The target is a fibronectin type III domain-containing protein from Candidatus Cloacimonadota.

Target sequence: MKYRNLILLLSLILLASCMVKRNNPLDPVGNPNIIVPDQVSGLQCFASGTGAANKYVELRWNANPSLNTDGYYIYVGMAYNSEYAVVDTVFTNISSHGGKPWHNVKAGDYWYKVSAFRDVFSEDGIAQGKLEGRRSEPRFVRVPA

Starting minibinder sequence: NSLIEADDKEIRELQRELAELLGQVAAIARKGGMSEADAYEVDRLQARFREVKYRLVQVQARRARRRRQ

This is the structural model for those sequences.
Amino acid sequence: MKYRNLILLLSLILLASCMVKRNNPLDPVGNPNIIVPDQVSGLQCFASGTGAANKYVELRWNANPSLNTDGYYIYVGMAYNSEYAVVDTVFTNISSHGGKPWHNVKAGDYWYKVSAFRDVFSEDGIAQGKLEGRRSEPRFVRVPA
Amino acid sequence: NSLIEADDKEIRELQRELAELLGQVAAIARKGGMSEADAYEVDRLQARFREVKYRLVQVQARRARRRRQ
Repeated sequence: MKYRNLILLLSLILLASCMVKRNNPLDPVGNPNIIVPDQVSGLQCFASGTGAANKYVELRWNANPSLNTDGYYIYVGMAYNSEYAVVDTVFTNISSHGGKPWHNVKAGDYWYKVSAFRDVFSEDGIAQGKLEGRRSEPRFVRVPA
Repeated sequence: NSLIEADDKEIRELQRELAELLGQVAAIARKGGMSEADAYEVDRLQARFREVKYRLVQVQARRARRRRQ
């Protein structure tokens, strides 16, 4: 029976493939444009209550997989179909952001989006920029007076 | 080879520290309603997280260079 040698060869090939992929699970060597973060899902917004002296918006969302997400951009707009601008950046892969002092908001109506980003590094470990995934669906929040 | 083994040890230690830092940030985020003290602590932890992450990438790059030599 010669199947043992074939099985051993196939096993070595599979192990080599797994080892190559595992060596850099957090570092996108050679393929920065292929792996963008997933679109953020589950965005919810919570505002400070009526009459609050310190007004805020707290955001929560579903965390993205850690292998392709290093942080999030927080966008705000004034209407559902308006232009949105980044107002804050979260530099860890967590599923919430908000409160004081990062969001010094006034009473009013706001639309939020959140996108995930991944850091890109060269072979020498030099930061090259960030890859940003598709922004979340917009979410409305009212901050009362 | 002993240089590569030292790199491997440093990589594992850095990865452990990243996991600990992420856990600390996540614990604060789970509380809901962020105080000013909580916001300051999250900023500090995220700055440290970035430092450790960038060091990890540097050590991984150094290890890769040593493997080629």

Every structure and binding outcome here is computed rather than measured.

If V to I at position 25, in the binder's first helix, were the only difference from the starting design, would binding remain the same? No, it is predicted to increase greatly, and this design becomes the incumbent. Both side chains rest on target I94, and the extra carbon probably improves the hydrophobic fit. Binder L22 now reaches target T92 and I94, and binder M34 trades target W102 for G98, although binder A39 and V42 lose target P101 and W102, respectively.

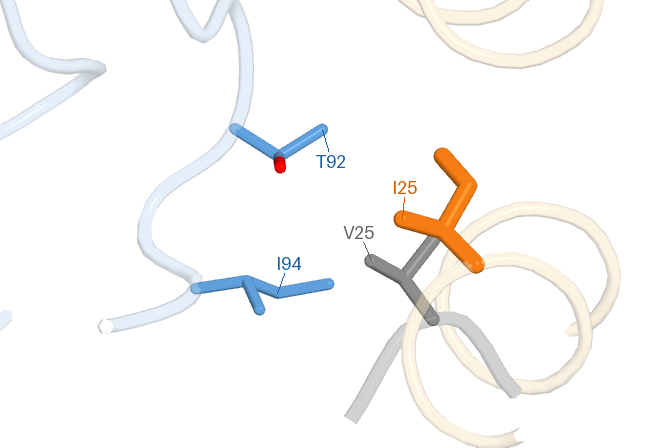
V to I at position 25 beside target T92 and I94, with the old side chain gray, the new one orange and target residues blue. Here and below, any dashes link polar atoms that lie close in one sampled model; some don't hold up in repeat predictions, and the text doesn't count them.

What does E to D at position 36, in the second helix, do to affinity for the target? It reduces predicted affinity, so the incumbent stays. Glutamate grazes target H103, while the shorter aspartate grazes K100 and P101. The binder shifts and its L22 leaves target I94, which may account for the loss.

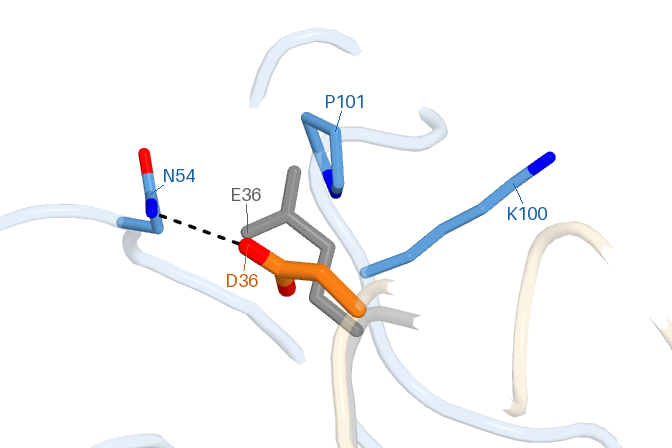
E to D at position 36 near target N54, K100 and P101, with the old binder overlaid on the new pose.

How would G to K at position 33, R to F at position 50 and K to H at position 53 together change engagement with the target? They sharply weaken predicted engagement and are dropped. In the incumbent, loop residue G33 skims target Y56 and E58. On the binder's second helix, R50 lies against target F91 and K53 forms salt bridges with target D70 and D119. Mostly neutral histidine would probably sustain those bridges poorly, but the design cannot be placed reliably, and it does not separate the substitutions' effects.

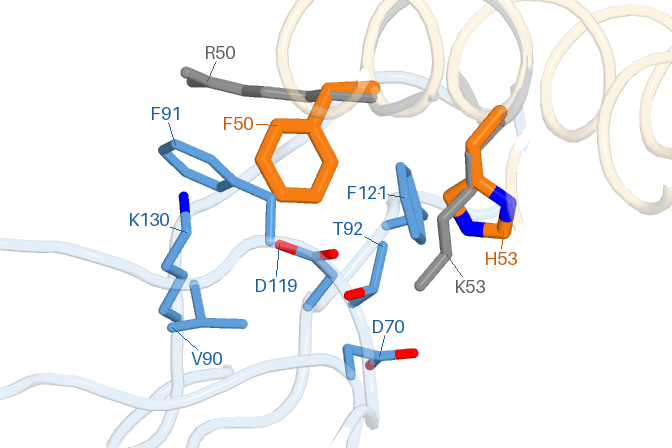
K to H at position 53 and R to F at position 50, overlaid on the earlier pose near target D70, F91 and D119.

Would binding remain the same with only Y to V at position 54, in the second helix? No, it is predicted to fall steeply, and tyrosine stays. Binder Y54 hydrogen-bonds to target D119 and lies against D119, F121 and A127. Valine has neither the ring nor the hydroxyl, which may be why no dependable pose emerges.

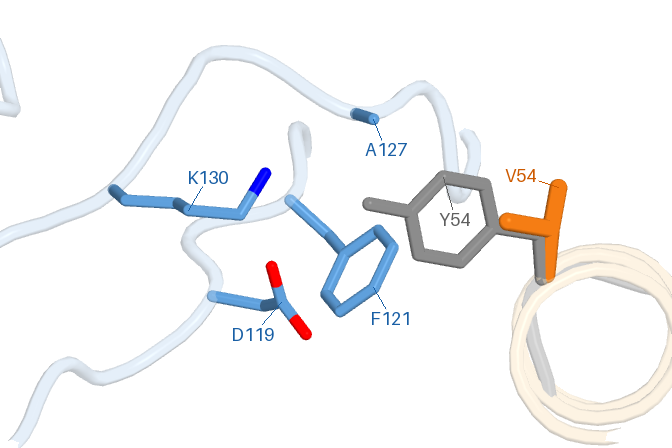
Y to V at position 54, overlaid on the earlier pose near target D119, F121 and A127.

What does I to L at position 25 do to affinity? It greatly reduces computed affinity, so isoleucine is retained. Binder I25 touches target I94, whereas the leucine design has no trustworthy placement. Since valine also trails isoleucine, both size and branching seem to matter here.

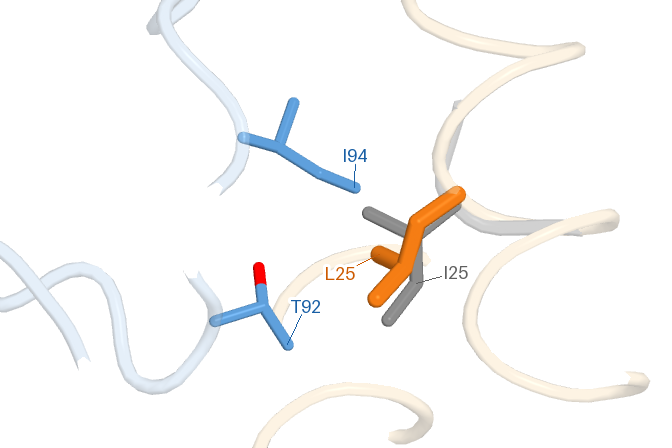
I to L at position 25, overlaid on the earlier pose near target T92 and I94.

How would Y to N at position 54 change the binder's engagement? It severely weakens modelled engagement, and the incumbent stands. Asparagine can form hydrogen bonds, but it is probably too short to reproduce tyrosine's bond to target D119 while covering F121. Its actual contacts are unknown because the pose is uncertain.

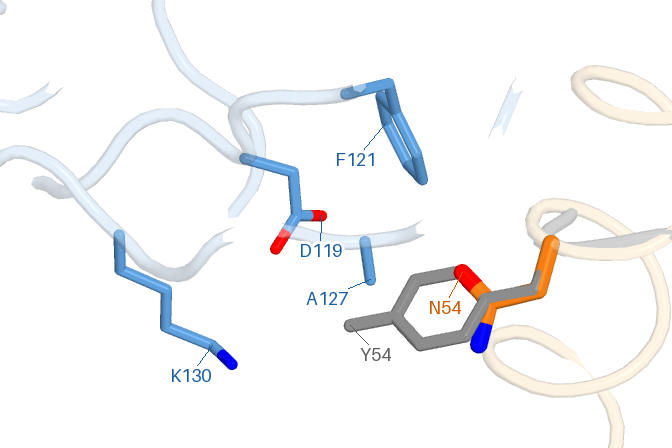
Y to N at position 54, overlaid on the earlier pose near target D119, F121 and A127.

If M to T at position 34, in the loop between the helices, were the only difference, would binding hold steady? No, it is expected to decrease, so methionine stays. Binder M34 rests on target G98, while threonine meets target E58 instead. The pose moves and binder L22 loses target I94, suggesting that the loop helps seat the first helix.

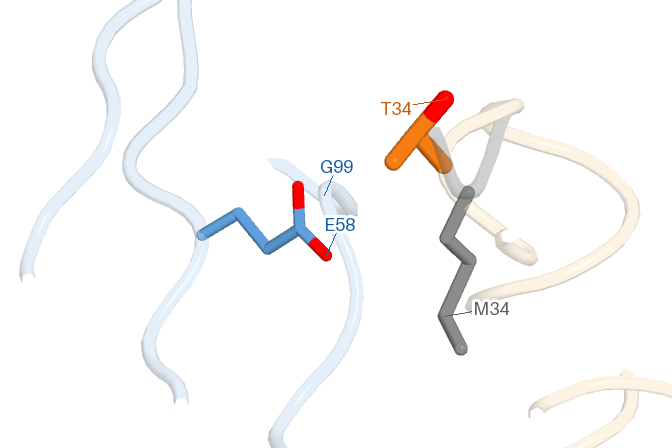
M to T at position 34 near target E58 and G99, with the old binder overlaid on the new pose.

What happens to affinity with R to Y at position 68, near the end of the second helix? Predicted affinity drops sharply, and the substitution is discarded. Binder R68 has no lasting contact with the target, yet the tyrosine design finds no convincing pose. The contacts do not explain this result.

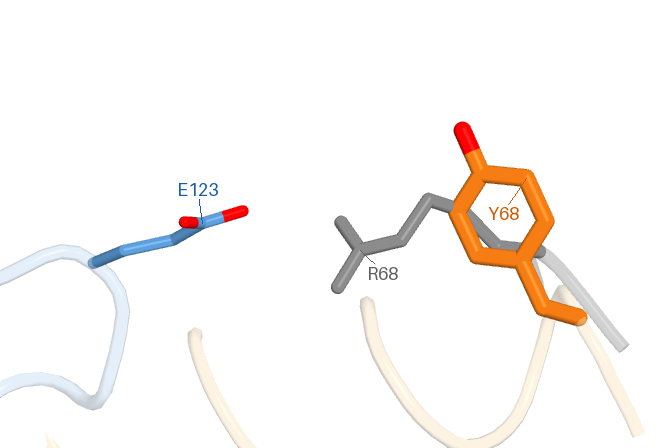
R to Y at position 68, overlaid on the earlier pose near target E123.

How would R to F at position 50, on its own, change engagement? It greatly weakens predicted engagement, so arginine remains. Binder R50 leans on target F91 near the like-charged K130. Phenylalanine might seem to remove that repulsion and offer aromatic packing, but it yields no reliable pose, so arginine's reach or polarity may matter more. This substitution could suffice to explain the earlier triple design's loss, leaving the effects of its companions unresolved.

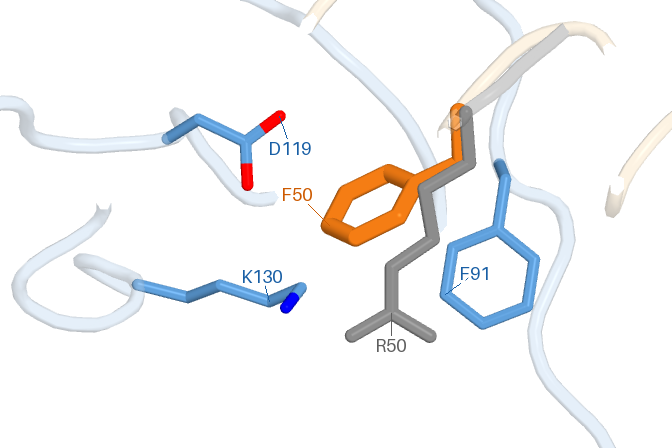
R to F at position 50, overlaid on the earlier pose near target F91, D119 and K130.

Would binding stay the same if Q to I at position 46, in the second helix, were the only change? No, it is predicted to decrease greatly, and the incumbent holds. Binder Q46 nestles against target F91 and T92, hydrogen-bonding to the backbone of both and to the T92 side chain. Isoleucine's side chain cannot make such bonds, a likely reason that this design has no well-defined placement.

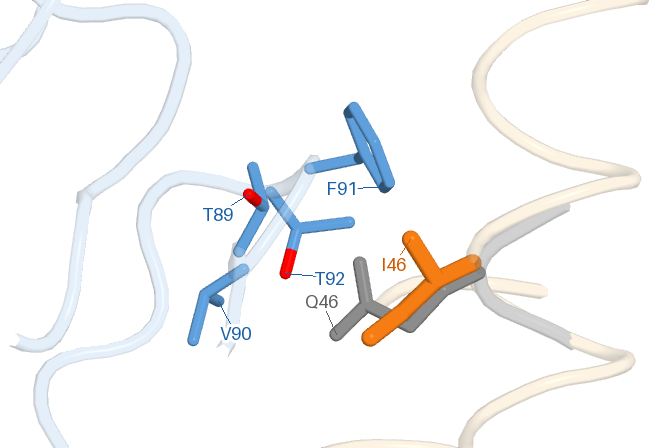
Q to I at position 46, overlaid on the earlier pose near target V90, F91 and T92.

What do I to L at position 28, V to Y at position 42 and F to H at position 49 together do to affinity? They raise predicted affinity, and all three join I25 in the new incumbent. Position 28, in the first helix, makes no persistent target contact either way. In the second helix, Y42 reaches target K100 where valine had no steady partner, and H49 keeps phenylalanine's contact with target T92. Binder G33 and M34 also gain backbone-to-backbone hydrogen bonds with target G98 and G99, respectively. That pairing of loops plausibly helps, but no single substitution can take the credit.

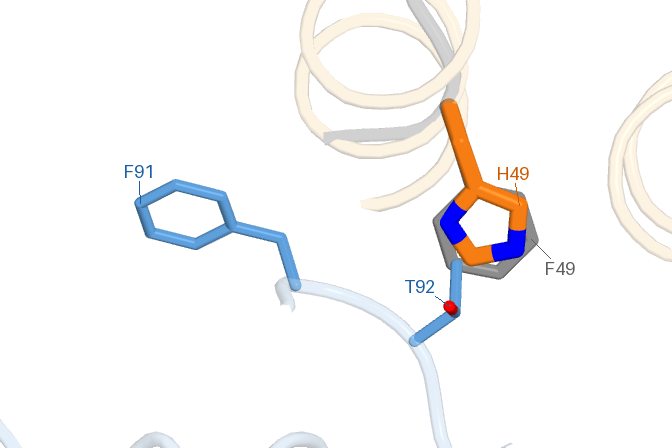
F to H at position 49 beside target F91 and T92.

How would G to L at position 33 change the binder's engagement? It weakens computed engagement, so glycine is kept. Leucine touches target N54, Y56 and G99, but the backbone hydrogen bond to target G98 disappears. Glycine permits backbone angles that other residues disfavor, and the loop may need that freedom to make the bond.

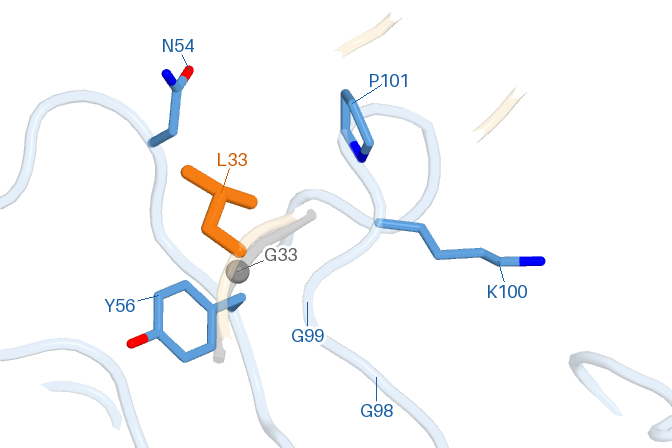
G to L at position 33 beside target N54, Y56, G98 and G99.

If A to N at position 39, in the second helix, were the only difference, would binding remain the same? No, it is predicted to decrease, and alanine stays. Binder A39 tucks against target K100 and W102, while asparagine keeps only K100. A larger, polar group appears less suited than a methyl to the space beside the tryptophan.

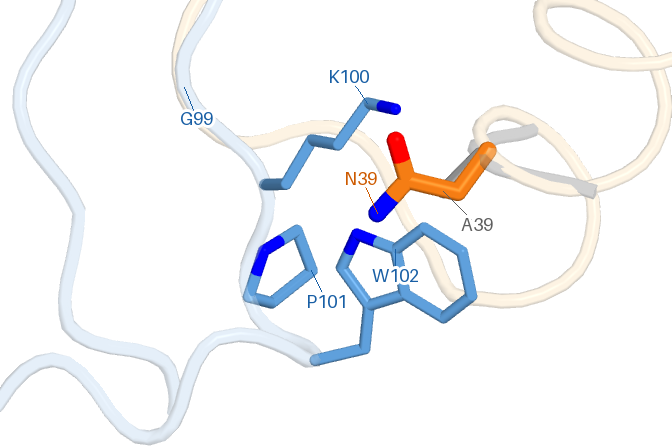
A to N at position 39 beside target K100, P101 and W102.

What does Q to E at position 46 do to affinity? It raises modelled affinity and is carried into the new incumbent. Glutamate preserves the hydrogen bonds to target F91 and T92, and its packing moves from T92 to V90 and F91, while binder Y54 loses target A127. Similar in shape to glutamine, it may accept hydrogen bonds more strongly from the target's backbone NH groups and threonine hydroxyl.

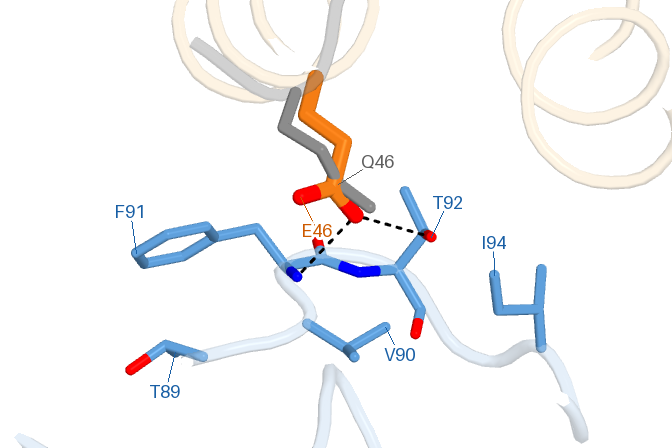
Q to E at position 46 beside target V90, F91 and T92.

How would E to D at position 36 change engagement in this incumbent? It leaves predicted engagement about the same and is not adopted. Glutamate brushes target P101 and W102, while aspartate settles against P101. The same substitution was harmful earlier, when the pose shifted, so its effect seems to depend on the surrounding interface.

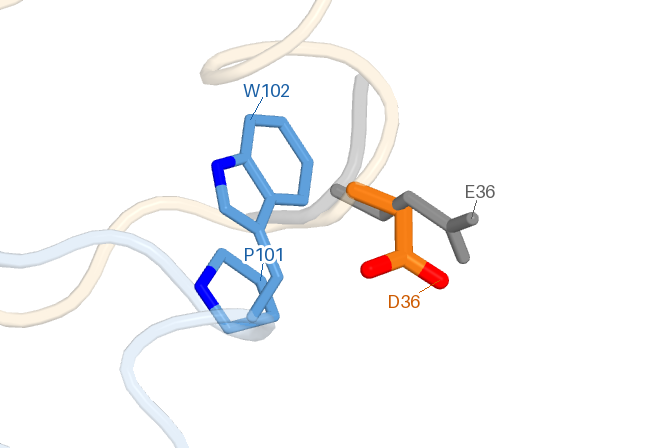
E to D at position 36 beside target P101 and W102.

Would binding remain the same with R to K at position 30, M to I at position 34 and A to E at position 61? No, it is expected to fall greatly, and none is kept. In the first helix, K30 only skims target E58 and S96, much as arginine did. Binder I34 touches target K100 but lacks methionine's backbone bond to G99. In the second helix, E61 adds target G125 to alanine's contact with D124, bringing like charges together. Binder E46 also loses its hydrogen bonds to target T92. Any of these changes might outweigh the new contacts of binder I25 with target T92 and binder Y54 with target D119.

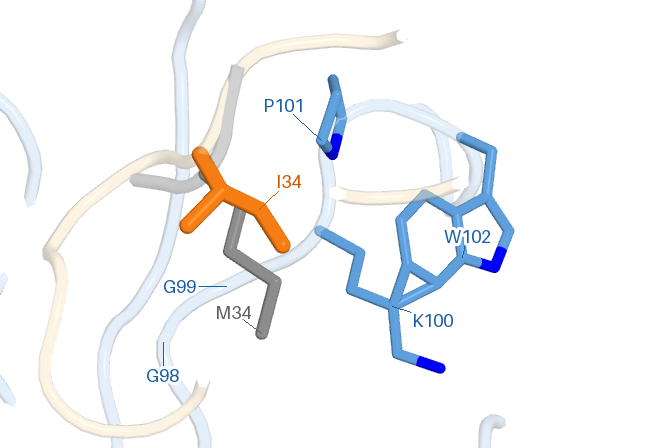
M to I at position 34 beside target G98, G99 and K100.

What does A to M at position 39 do to affinity? It lowers predicted affinity, so alanine again stays. Methionine keeps target W102 and swaps K100 for P101, but the binder loop loses its backbone bonds to target G98 and G99, and binder E46 leaves target V90. With asparagine also unfavorable, the likely problem is bulk, whether polar or hydrophobic.

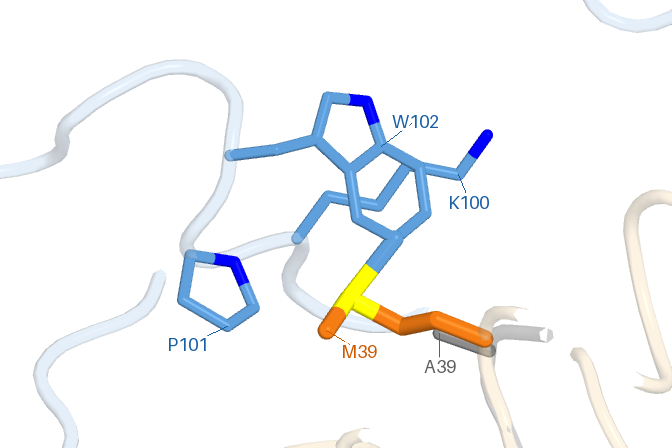
A to M at position 39 beside target K100, P101 and W102.

How would Y to D at position 54 change engagement? It greatly weakens predicted engagement, and the incumbent remains. Tyrosine lies against target F121, while aspartate finds no stable partner and may be repelled by target D119. Binder L22 loses target T92, and binder E46 loses target V90 and its bond to the T92 backbone. Valine, asparagine and aspartate all lack a large ring, which suggests a common cause for their losses.

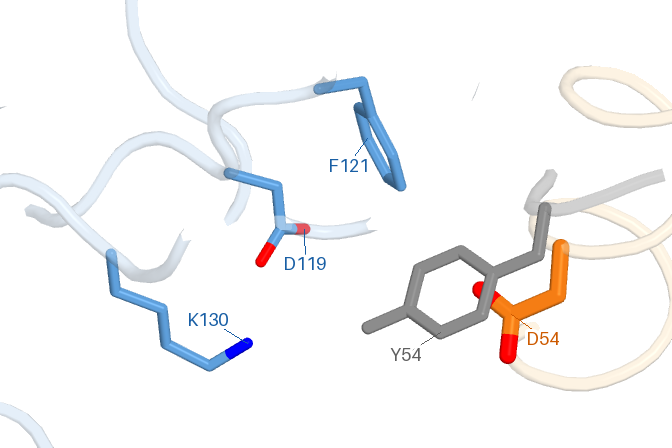
Y to D at position 54 beside target D119, F121 and K130.

The best design overall carries I25, L28, Y42, E46 and H49. It has a confidently modelled interface and is predicted to bind far better than the starting design.

Final sequence: NSLIEADDKEIRELQRELAELLGQIAALARKGGMSEADAYEYDRLEARHREVKYRLVQVQARRARRRRQ

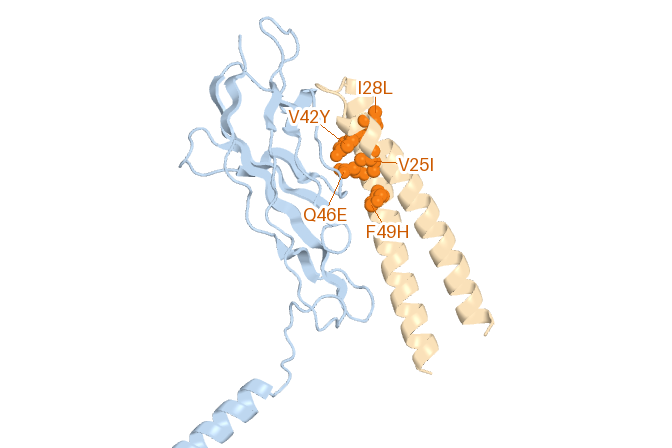
The whole final complex, with the target pale blue, the binder pale orange and side chains that differ from the start as orange spheres.

Against this target, the predictions favor a hydrogen-bond acceptor at binder position 46, facing target F91 and T92, with glutamate ahead of glutamine. Around it, binder L22 and H49 meet target T92, and binder R50 meets target F91. Isoleucine is preferred at position 25 over both valine and leucine.

Beside target G98 to W102, they favor a close approach, with glycine at binder position 33, methionine at 34 and a small alanine at 39 appearing to support backbone pairing between the loops. Binder Y42 and a salt bridge from binder D43 engage target K100. Farther along the second helix, they favor aromatic Y54 against target F121. Binder V57 and A61 add packing there, while binder K53 pairs with target D70 and D119 and binder R65 with target D124, though none of these four is tested alone.

The predictions argue against a nonpolar side chain at binder position 46, phenylalanine at 50, small residues at 54, threonine at 34, tyrosine at 68, and added bulk at 33 or 39.